# Side-chain recognition of ribosomal protein uL14c by a nanobody

A site built from hydrophobic side chains and accessible backbone poses a double chemical problem: a binder must shield the nonpolar surface from water while supplying partners for the peptide groups it buries. The target here, large ribosomal subunit protein uL14c from *Helicosporidium* sp. subsp. *Simulium jonesii*, presents such a site across strand, loop and helix. The binder is a nanobody (VHH) of 118 residues.

Target sequence: MIQAQTILQVADNTGAKEIMCIRVLRGSSKKGARVGDIIVAVVKKTKKQTSVKKSEIVRAVIVRTRTTIHRANGMHLKFNENAAVLVTKELHPKGTRLFGPIPYECSEAGLNSIISLAPYII

Starting nanobody sequence: QVQLVESGGGLVQPGGSLRLSCAASGFTFSDYPMTWVRQAPGKGPEWIAVIYDDGNPWRTDSTKGRFTISRDNAKNTLYLQMTSLKPEDTALYYCAKQEKRYGPFDYRGPGTQVTVSS

In silico complex, binder last:
């Protein structure tokens, strides 16, 4: 589960590399955020000379977790990272490209703009 | 009709290696992501790795990089190279096909048993 102070990798081309969760804005669980949930986070690391700045407060959609994802068919998915994509208040991606697989659960969360940019969906 | 048939399982000592194969037929193999799943006795199925139609793989952290997925589209075959096997890797391993770009797995094979014990 993603909670306050959890570090996430940024899976888009905005230039942000790491963010830290401050709080969950839209979540499906009181125990923390999962894939498809929206968080407020602070940028901890960036590439040089990017539009997204270190210490900037951003919104992000969680796209991968180290915590097990349980699907209705009984399948367990578990990624090797916690990852998120930066979004606007309108839930549009800030970047133009996403990296890595995006779980189908993001479609169920109504995040069609994320799904449409995904290079791979699992 | 879609068919997936796994092979290459067996009994192996800890630290050993195995290469699993999944022969596919009845669909255009090169158009679909292909997945390995394992299921240990009394446990739910666990996703191991996926390889997409462009050859890009993605795998679970739980195997700590010991397993490598690959595909040979000319032979309609999916592979799982397993190394440094441990007793906790004992499970039924099966391949699965996604319906299209995403969605549920619509077909799976009967699986091949891997048993890691002294």
């Amino acid at each position: 589960m993603i909670q306050a102070q959890t570090i996430l990798q940024v899976a888009d081309n905005t230039g942000a590399k790491e963010i830290m969760c401050i709080r969950v804005l839209r979540g499906s669980s009181k125990k923390g955020a999962r894939v498809g949930d929206i968080i407020v986070a602070v940028v901890k690391k960036t590439k040089k000379q990017t539009s997204v700045k270190k210490s900037e407060i951003v919104r992000a959609v969680i796209v991968r977790t180290r915590t097990t994802i349980h699907r209705a068919n009984g399948m367990h998915l578990k990624f090797n990272e916690n990852a998120a994509v930066l979004v606007t208040k309108e839930l549009h991606p800030k970047g133009t490209r996403l990296f890595g697989p995006i779980p189908y659960e993001c479609s169920e969360a109504g995040l069609n703009s994320i799904i449409s940019l995904a290079p791979y969906i699992i | 009709q879609v068919q997936l048939v796994e092979s290459g399982g067996g009994l192996v000592q800890p630290g050993g290696s195995l290469r699993l194969s999944c022969a596919a037929s009845g669909f255009t193999f090169s158009d679909y992501p292909m997945t390995w799943v394992r299921q240990a006795p009394g446990k739910g199925p666990e996703w191991i790795a996926v390889i997409y139609d462009d050859g890009n793989p993605w795998r679970t952290d739980s195997t700590k990089g010991r397993f490598t997925i690959s595909r040979d589209n000319a032979k309609n075959t999916l592979y799982l190279q397993m190394t440094s096997l441990k007793p906790e890797d004992t499970a039924l391993y099966y391949c699965a096909k996604q319906e299209k770009r995403y969605g549920p797995f619509d077909y799976r094979g009967p699986g091949t048993q891997v048993t890691v014990s002294s």

All structures and binding outcomes here are computed, and none has been measured. Numbering runs sequentially along each chain rather than following an antibody scheme.

In the starting model, the nanobody framework lies against the target strand around Met75 and His76. The second complementarity-determining region (CDR2) covers target Pro101 and the C-terminal residues Tyr120 to Ile122, while CDR3 reaches target Tyr104. Each trial applies mutations chosen by a script to the incumbent, the best nanobody so far.

## Trial 1: p.Gln98Asp and p.Tyr102Arg

The variant carrying p.Gln98Asp and p.Tyr102Arg is predicted to bind less tightly than the starting design. Originally, Gln98 in CDR3 grazes target Ile121 and Ile122, while binder Tyr102 rests against target Tyr104 and Ile121. The variant cannot be placed reliably, so its contacts offer no explanation.

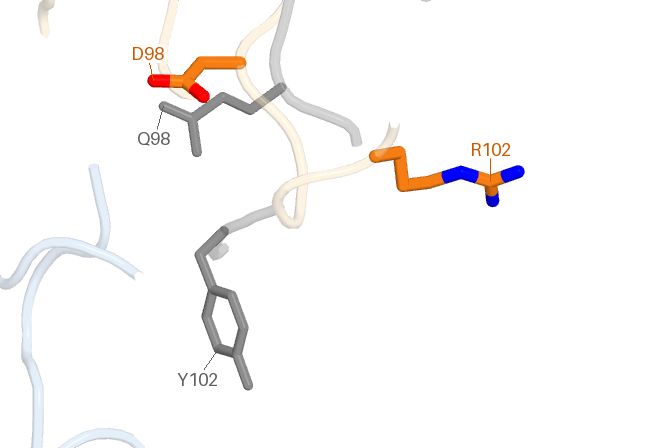
The p.Gln98Asp and p.Tyr102Arg sites with the old binder superposed on the new pose, old side chains gray and new ones orange; target residues, blue in other close-ups, are too distant to appear. Here and below, any dashes link polar atoms that lie close in one sampled model; the discussion ignores those that don't recur across predictions.

## Trial 2: p.Arg101Tyr

Once p.Arg101Tyr is made, the binder is expected to grip about as tightly as the incumbent, which is retained. Arg101 in CDR3 hydrogen-bonds to the backbone of target Ala118, whereas tyrosine only brushes target Ile121. Hydrogen bonds from CDR2 also disappear, but new packing, including binder Trp47 against target Phe79, may compensate.

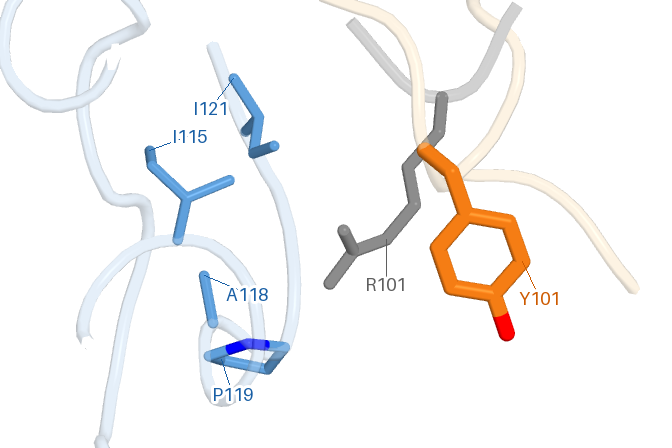
The p.Arg101Tyr mutation beside target Ile115, Ala118, Pro119 and Ile121.

## Trial 3: p.Trp58Ile and p.Phe105Tyr

The model suggests that p.Trp58Ile with p.Phe105Tyr lowers affinity. In the incumbent, Trp58 in CDR2 lies against target Arg64, Gly100 and Pro101, and Phe105 in CDR3 meets target Met75. No dependable pose emerges, and either the lost indole ring or the added hydroxyl could be responsible.

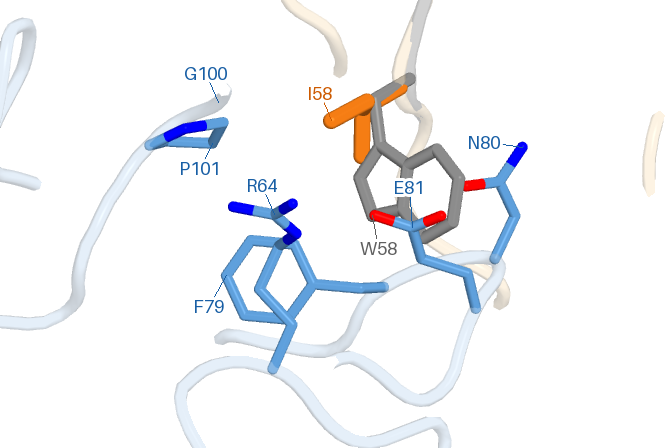
The p.Trp58Ile mutation near target Arg64, Phe79 and Pro101, with the old binder superposed on the new pose.

## Trial 4: p.Trp58Val

For p.Trp58Val alone, computed affinity is down. The variant has no trustworthy pose, but the loss now belongs to a single position. Small, branched valine probably cannot cover the surface that tryptophan spans between target Arg64 and Pro101.

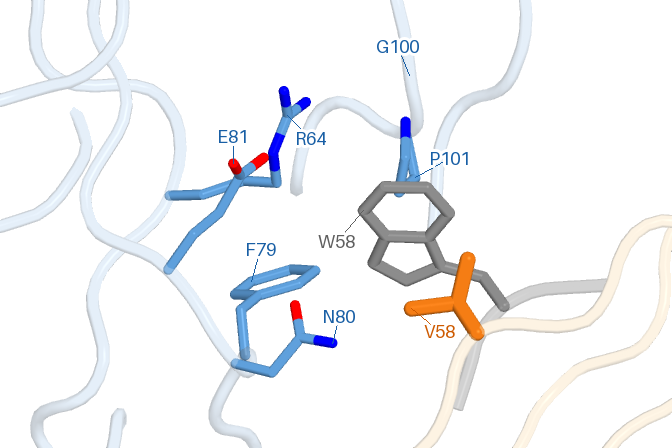
The p.Trp58Val mutation with target Arg64, Phe79, Gly100 and Pro101.

## Trial 5: p.Trp58Leu and p.Arg101His

Adding p.Trp58Leu and p.Arg101His is predicted to weaken binding. The pair removes both the indole that covers target Pro101 and the arginine that bonds to target Ala118, and the resulting pose is uncertain. The outcome fits a need for more than hydrophobicity at binder position 58, although histidine may share the blame.

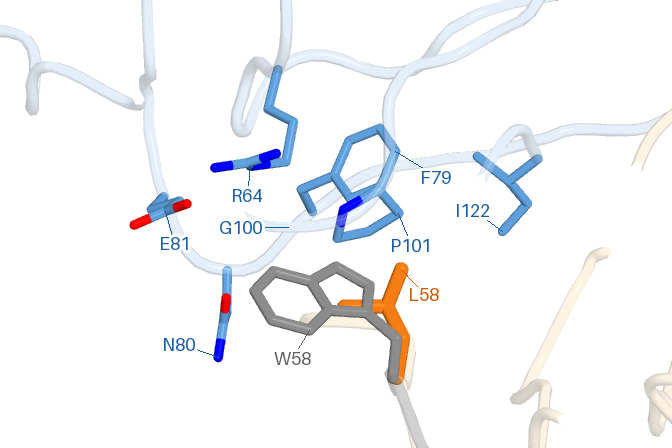
The p.Trp58Leu mutation with target Arg64, Phe79, Pro101 and Ile122.

## Trial 6: p.Asp53Thr and p.Tyr102Arg

Swapped into the incumbent, p.Asp53Thr and p.Tyr102Arg boost predicted binding, and both are carried forward. Neither aspartate nor threonine at CDR2 position 53 makes a persistent target contact. At binder position 102, packing against target Tyr104 and Ile121 dwindles to a glancing contact with Ile121. These contacts do not explain the gain, and neither mutation can be credited alone.

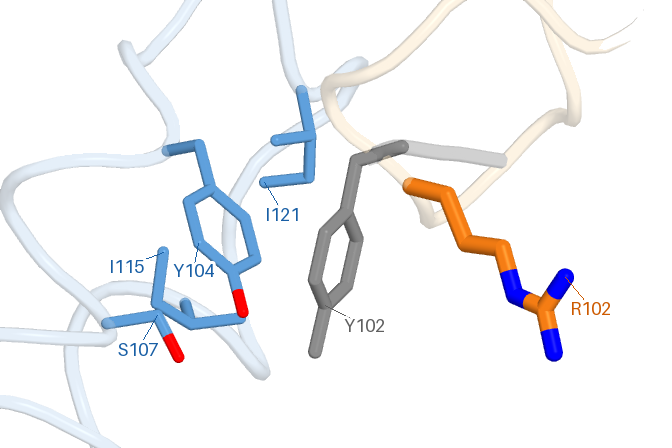
The p.Tyr102Arg mutation with target Tyr104, Ser107, Ile115 and Ile121.

## Trial 7: p.Tyr52Trp

The p.Tyr52Trp variant is predicted to bind slightly more tightly and becomes the incumbent. Before the change, Tyr52 in CDR2 packs only against target Tyr120. Tryptophan also reaches target Pro101, Ile121 and Ile122 and hydrogen-bonds to the Ile121 backbone. Nearby, binder Trp58 exchanges target Gly100 for Leu77, Phe79 and Ile122. An indole, combining a broad nonpolar face with an NH donor, plausibly suits this mixture of side chains and backbone.

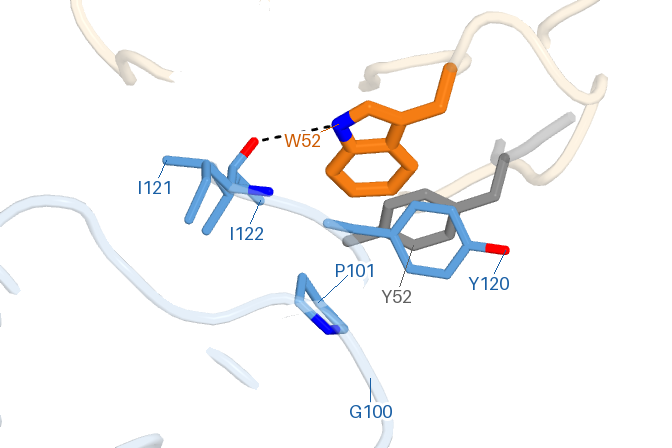
The p.Tyr52Trp mutation with target Pro101, Tyr120, Ile121 and Ile122.

## Trial 8: p.Trp58Phe and p.Arg101Val

With p.Trp58Phe and p.Arg101Val made, the binder is expected to grip more loosely. Phenylalanine keeps target Phe79 and Pro101 but loses Leu77 and Ile122. Valine gives up the arginine's hydrogen bonds to the backbone of target Ile115 and Ala118 and merely skims Tyr104. Binder Trp52 also loses its hydrogen bond. Gains elsewhere, including a salt bridge from binder Asp61 to target Arg66, apparently fail to compensate.

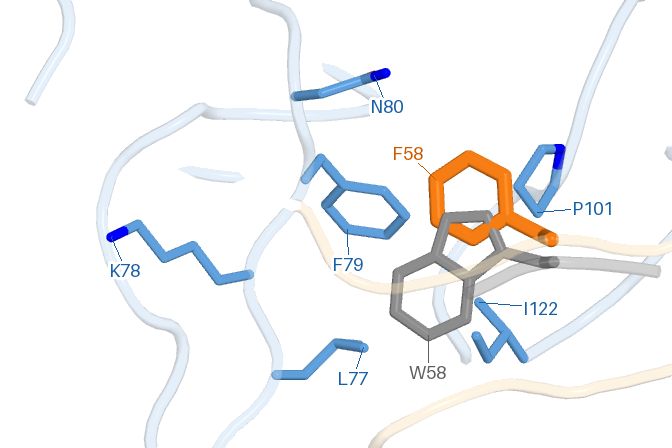
The p.Trp58Phe mutation with target Leu77, Phe79, Pro101 and Ile122.

## Trial 9: p.Trp58Gln and p.Phe105Met

The model suggests that p.Trp58Gln with p.Phe105Met leaves affinity lower than before. Glutamine keeps target Pro101 and hydrogen-bonds to Asn80 and Glu81, but abandons Leu77, Phe79 and Ile122. Methionine preserves the contact with target Met75. Polar bonds seem a poor exchange for nonpolar burial here, although the paired mutations and a shifted pose complicate that reading.

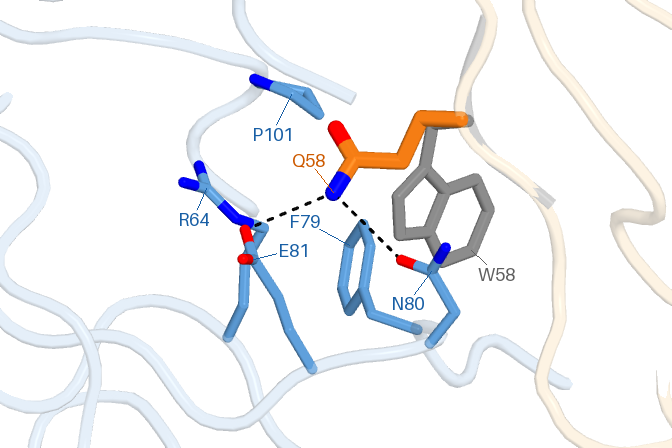
The p.Trp58Gln mutation near target Asn80, Glu81 and Pro101, with the old binder superposed on the new pose.

## Trial 10: p.Trp52Thr and p.Arg101Glu

Computed affinity falls with p.Trp52Thr and p.Arg101Glu. Of the tryptophan's partners, threonine retains only target Tyr120. Glutamate finds no lasting contact where arginine bonds to the backbone of target Ile115 and Ala118, and the pose moves. Both changes could contribute, since threonine covers little surface and a carboxylate cannot donate hydrogen bonds to backbone carbonyls.

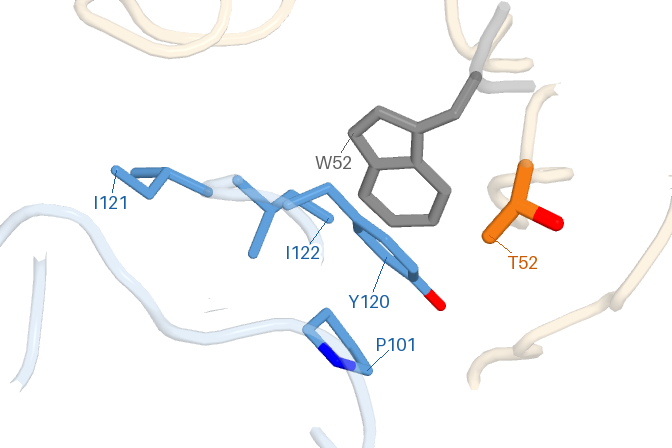
The p.Trp52Thr mutation with target Pro101, Tyr120, Ile121 and Ile122.

## Trial 11: p.Glu99Lys and p.Arg102Tyr

Adding p.Glu99Lys and p.Arg102Tyr is predicted to tighten binding, and both enter the incumbent. Where arginine only grazes target Tyr104 and Ile121, the restored tyrosine packs against both and against Ile115. This may outweigh the hydrogen bonds lost from binder Gln98 and Arg101. CDR3 position 99 has no stable target contact before or after, although its charge reversal could act indirectly.

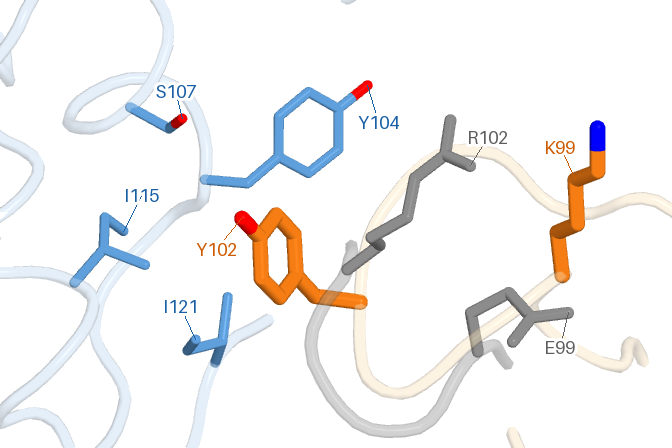
The p.Glu99Lys and p.Arg102Tyr mutations with target Tyr104, Ser107, Ile115 and Ile121.

## Trial 12: p.Trp52Tyr and p.Lys99Glu

Introduced into the incumbent, p.Trp52Tyr and p.Lys99Glu greatly impair predicted binding. Binder position 52 loses its hydrogen bond and retreats to target Tyr120, while binder Trp58 loses target Leu77 and Ile122. Binder residue 99 still has no steady partner. The penalty exceeds the slight gain of trial 7, suggesting either that Lys99 contributes or that Trp52 matters more in this background.

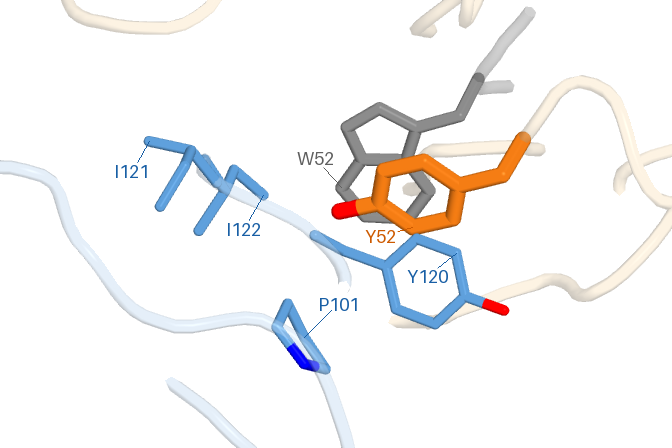
The p.Trp52Tyr mutation with target Pro101, Tyr120, Ile121 and Ile122.

## Trial 13: p.Tyr102Ile

The p.Tyr102Ile variant is predicted to bind far less tightly. Isoleucine sustains none of the tyrosine's contacts with target Tyr104, Ile115 and Ile121. Framework Trp47 also loses its backbone hydrogen bond with target His76 and its packing against Leu77. Hydrophobicity without the reach and flat face of a ring appears insufficient.

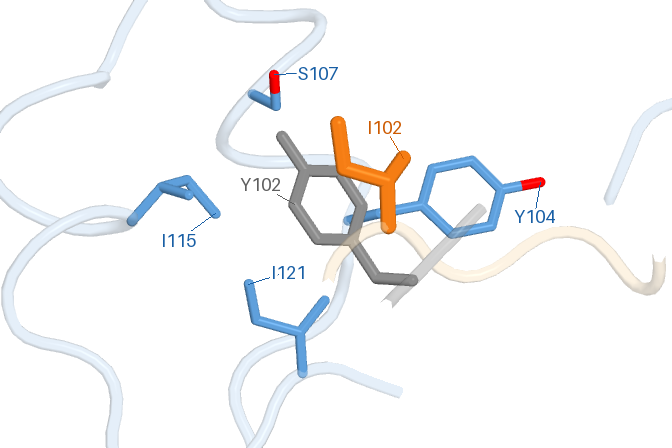
The p.Tyr102Ile mutation with target Tyr104, Ser107, Ile115 and Ile121.

## Trial 14: p.Tyr102Trp

Once p.Tyr102Trp is made, the modelled grip is looser than the incumbent's. Tryptophan keeps target Tyr104, Ile115 and Ile121 and adds Ser107, so the contacts alone do not explain the decline. The larger ring may fit less comfortably, or the tyrosine hydroxyl may matter.

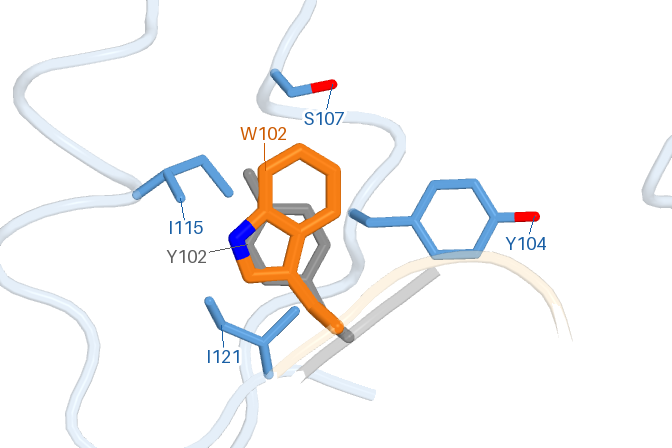
The p.Tyr102Trp mutation with target Tyr104, Ser107, Ile115 and Ile121.

## Trial 15: p.Arg101Lys and p.Tyr102Arg

The model suggests that p.Arg101Lys with p.Tyr102Arg reduces affinity. Binder position 101 stays peripheral, with arginine brushing target Ile121 and lysine brushing Ala118 as well. Binder Arg102 holds no consistent contact, so the loss of tyrosine packing is the likelier cause, though this pair does not isolate it.

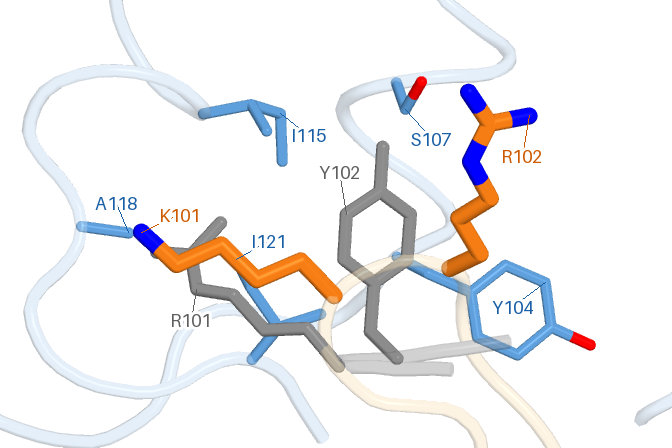
The p.Arg101Lys and p.Tyr102Arg mutations with target Tyr104, Ile115, Ala118 and Ile121.

## Trial 16: p.Tyr102Arg

For p.Tyr102Arg alone, computed affinity is down. Packing against target Tyr104, Ile115 and Ile121 gives way to a faint contact with Tyr104, although binder Gln98 and Arg101 regain hydrogen bonds to the target backbone. This comparison supports a contribution from tyrosine in trial 11. It also suggests that the gain in trial 6 depends on p.Asp53Thr or on that earlier sequence background.

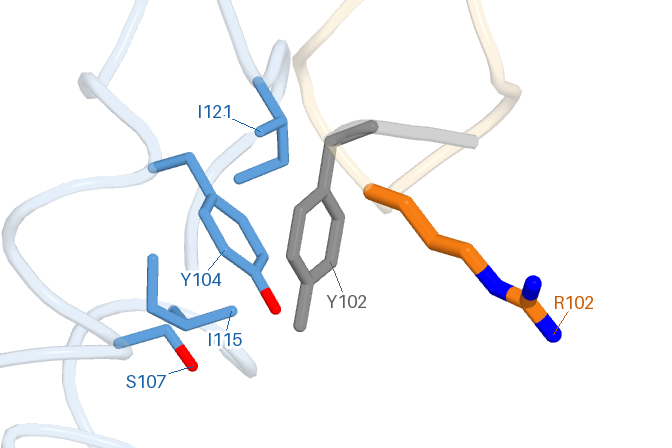
The p.Tyr102Arg mutation beside target Tyr104, Ser107, Ile115 and Ile121.

## Trial 17: p.Asp54Ile and p.Arg101Phe

Adding p.Asp54Ile and p.Arg101Phe is expected to make binding much weaker. In the incumbent, Asp54 in CDR2 packs against and hydrogen-bonds to target Tyr120, while binder Arg101 scarcely reaches target Ile121. The variant has no reliable pose. Isoleucine cannot form the side-chain hydrogen bond, and trial 2 tolerates an aromatic residue at binder position 101, so suspicion falls on p.Asp54Ile. However, that trial also loses the Asp54 contacts without a net penalty, leaving the cause unresolved.

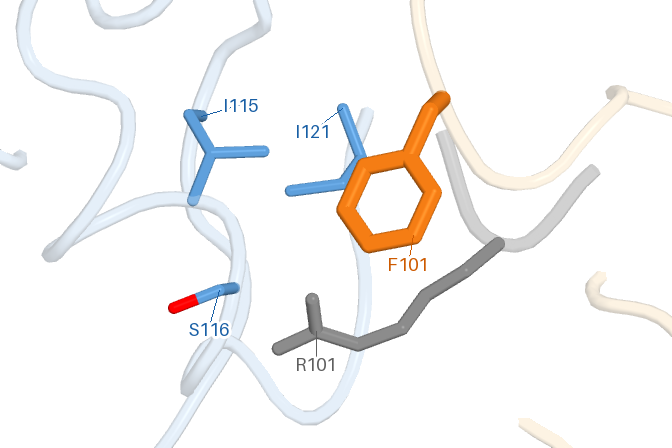
The p.Arg101Phe mutation near target Ile115, Ser116 and Ile121, with the old binder superposed on the new pose.

## Trial 18: p.Asp31Ser and p.Trp52Met

Swapped into the incumbent, p.Asp31Ser and p.Trp52Met impair predicted binding. CDR1 position 31 has no regular target contact in either form, while methionine keeps only target Tyr120 among the tryptophan's partners. The pose shifts, and framework Val37 and Trp47 lose target Met75. A flexible thioether probably cannot replace the rigid indole and its hydrogen bond.

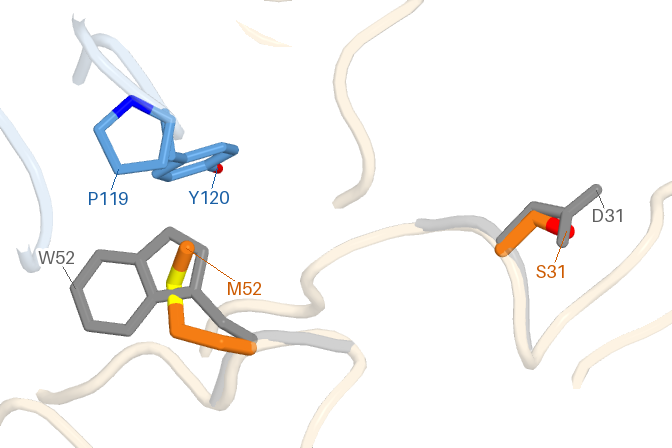
The p.Asp31Ser and p.Trp52Met mutations with target Pro119 and Tyr120, the old binder superposed on the new pose.

## The resulting design: p.Tyr52Trp, p.Asp53Thr and p.Glu99Lys

The best design is the incumbent established in trial 11. It differs from the start by p.Tyr52Trp, p.Asp53Thr and p.Glu99Lys, with position 102 returned to tyrosine. It is predicted to bind far better than the starting nanobody, and its interface is modelled with moderate confidence.

Final nanobody sequence: QVQLVESGGGLVQPGGSLRLSCAASGFTFSDYPMTWVRQAPGKGPEWIAVIWTDGNPWRTDSTKGRFTISRDNAKNTLYLQMTSLKPEDTALYYCAKQKKRYGPFDYRGPGTQVTVSS

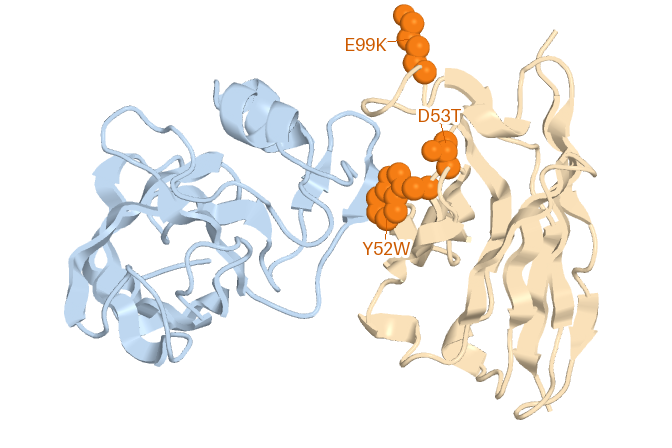
The final complex, with the target pale blue, the binder pale orange and side chains that differ from the start as orange spheres.

## What this target asks of a binder

The predictions favor particular aromatic residues on the target's nonpolar surface. Binder Trp52 spans target Pro101 and Tyr120 to Ile122 while bonding to the Ile121 backbone. Binder Trp58 covers target Leu77, Phe79, Pro101 and Ile122. Binder Tyr102 fits against target Tyr104, Ile115 and Ile121, and is preferred to isoleucine, tryptophan and arginine in direct comparisons.

Around them, the favored model pairs framework Pro45 and Trp47 with the backbone of target His76, sets binder Val37 and Phe105 against target Met75, and offers binder Asp54 as a polar partner for target Tyr120. None of these positions is tested alone. Binder Thr53 and Lys99 accompany predicted gains without steady contacts, so their individual value remains uncertain.

The predictions argue against smaller side chains at binder positions 52 and 58, and against assuming that any hydrophobic or larger residue will serve at 102. They favor rings matched in size and shape to each patch, with hydrogen bonds that supplement this packing.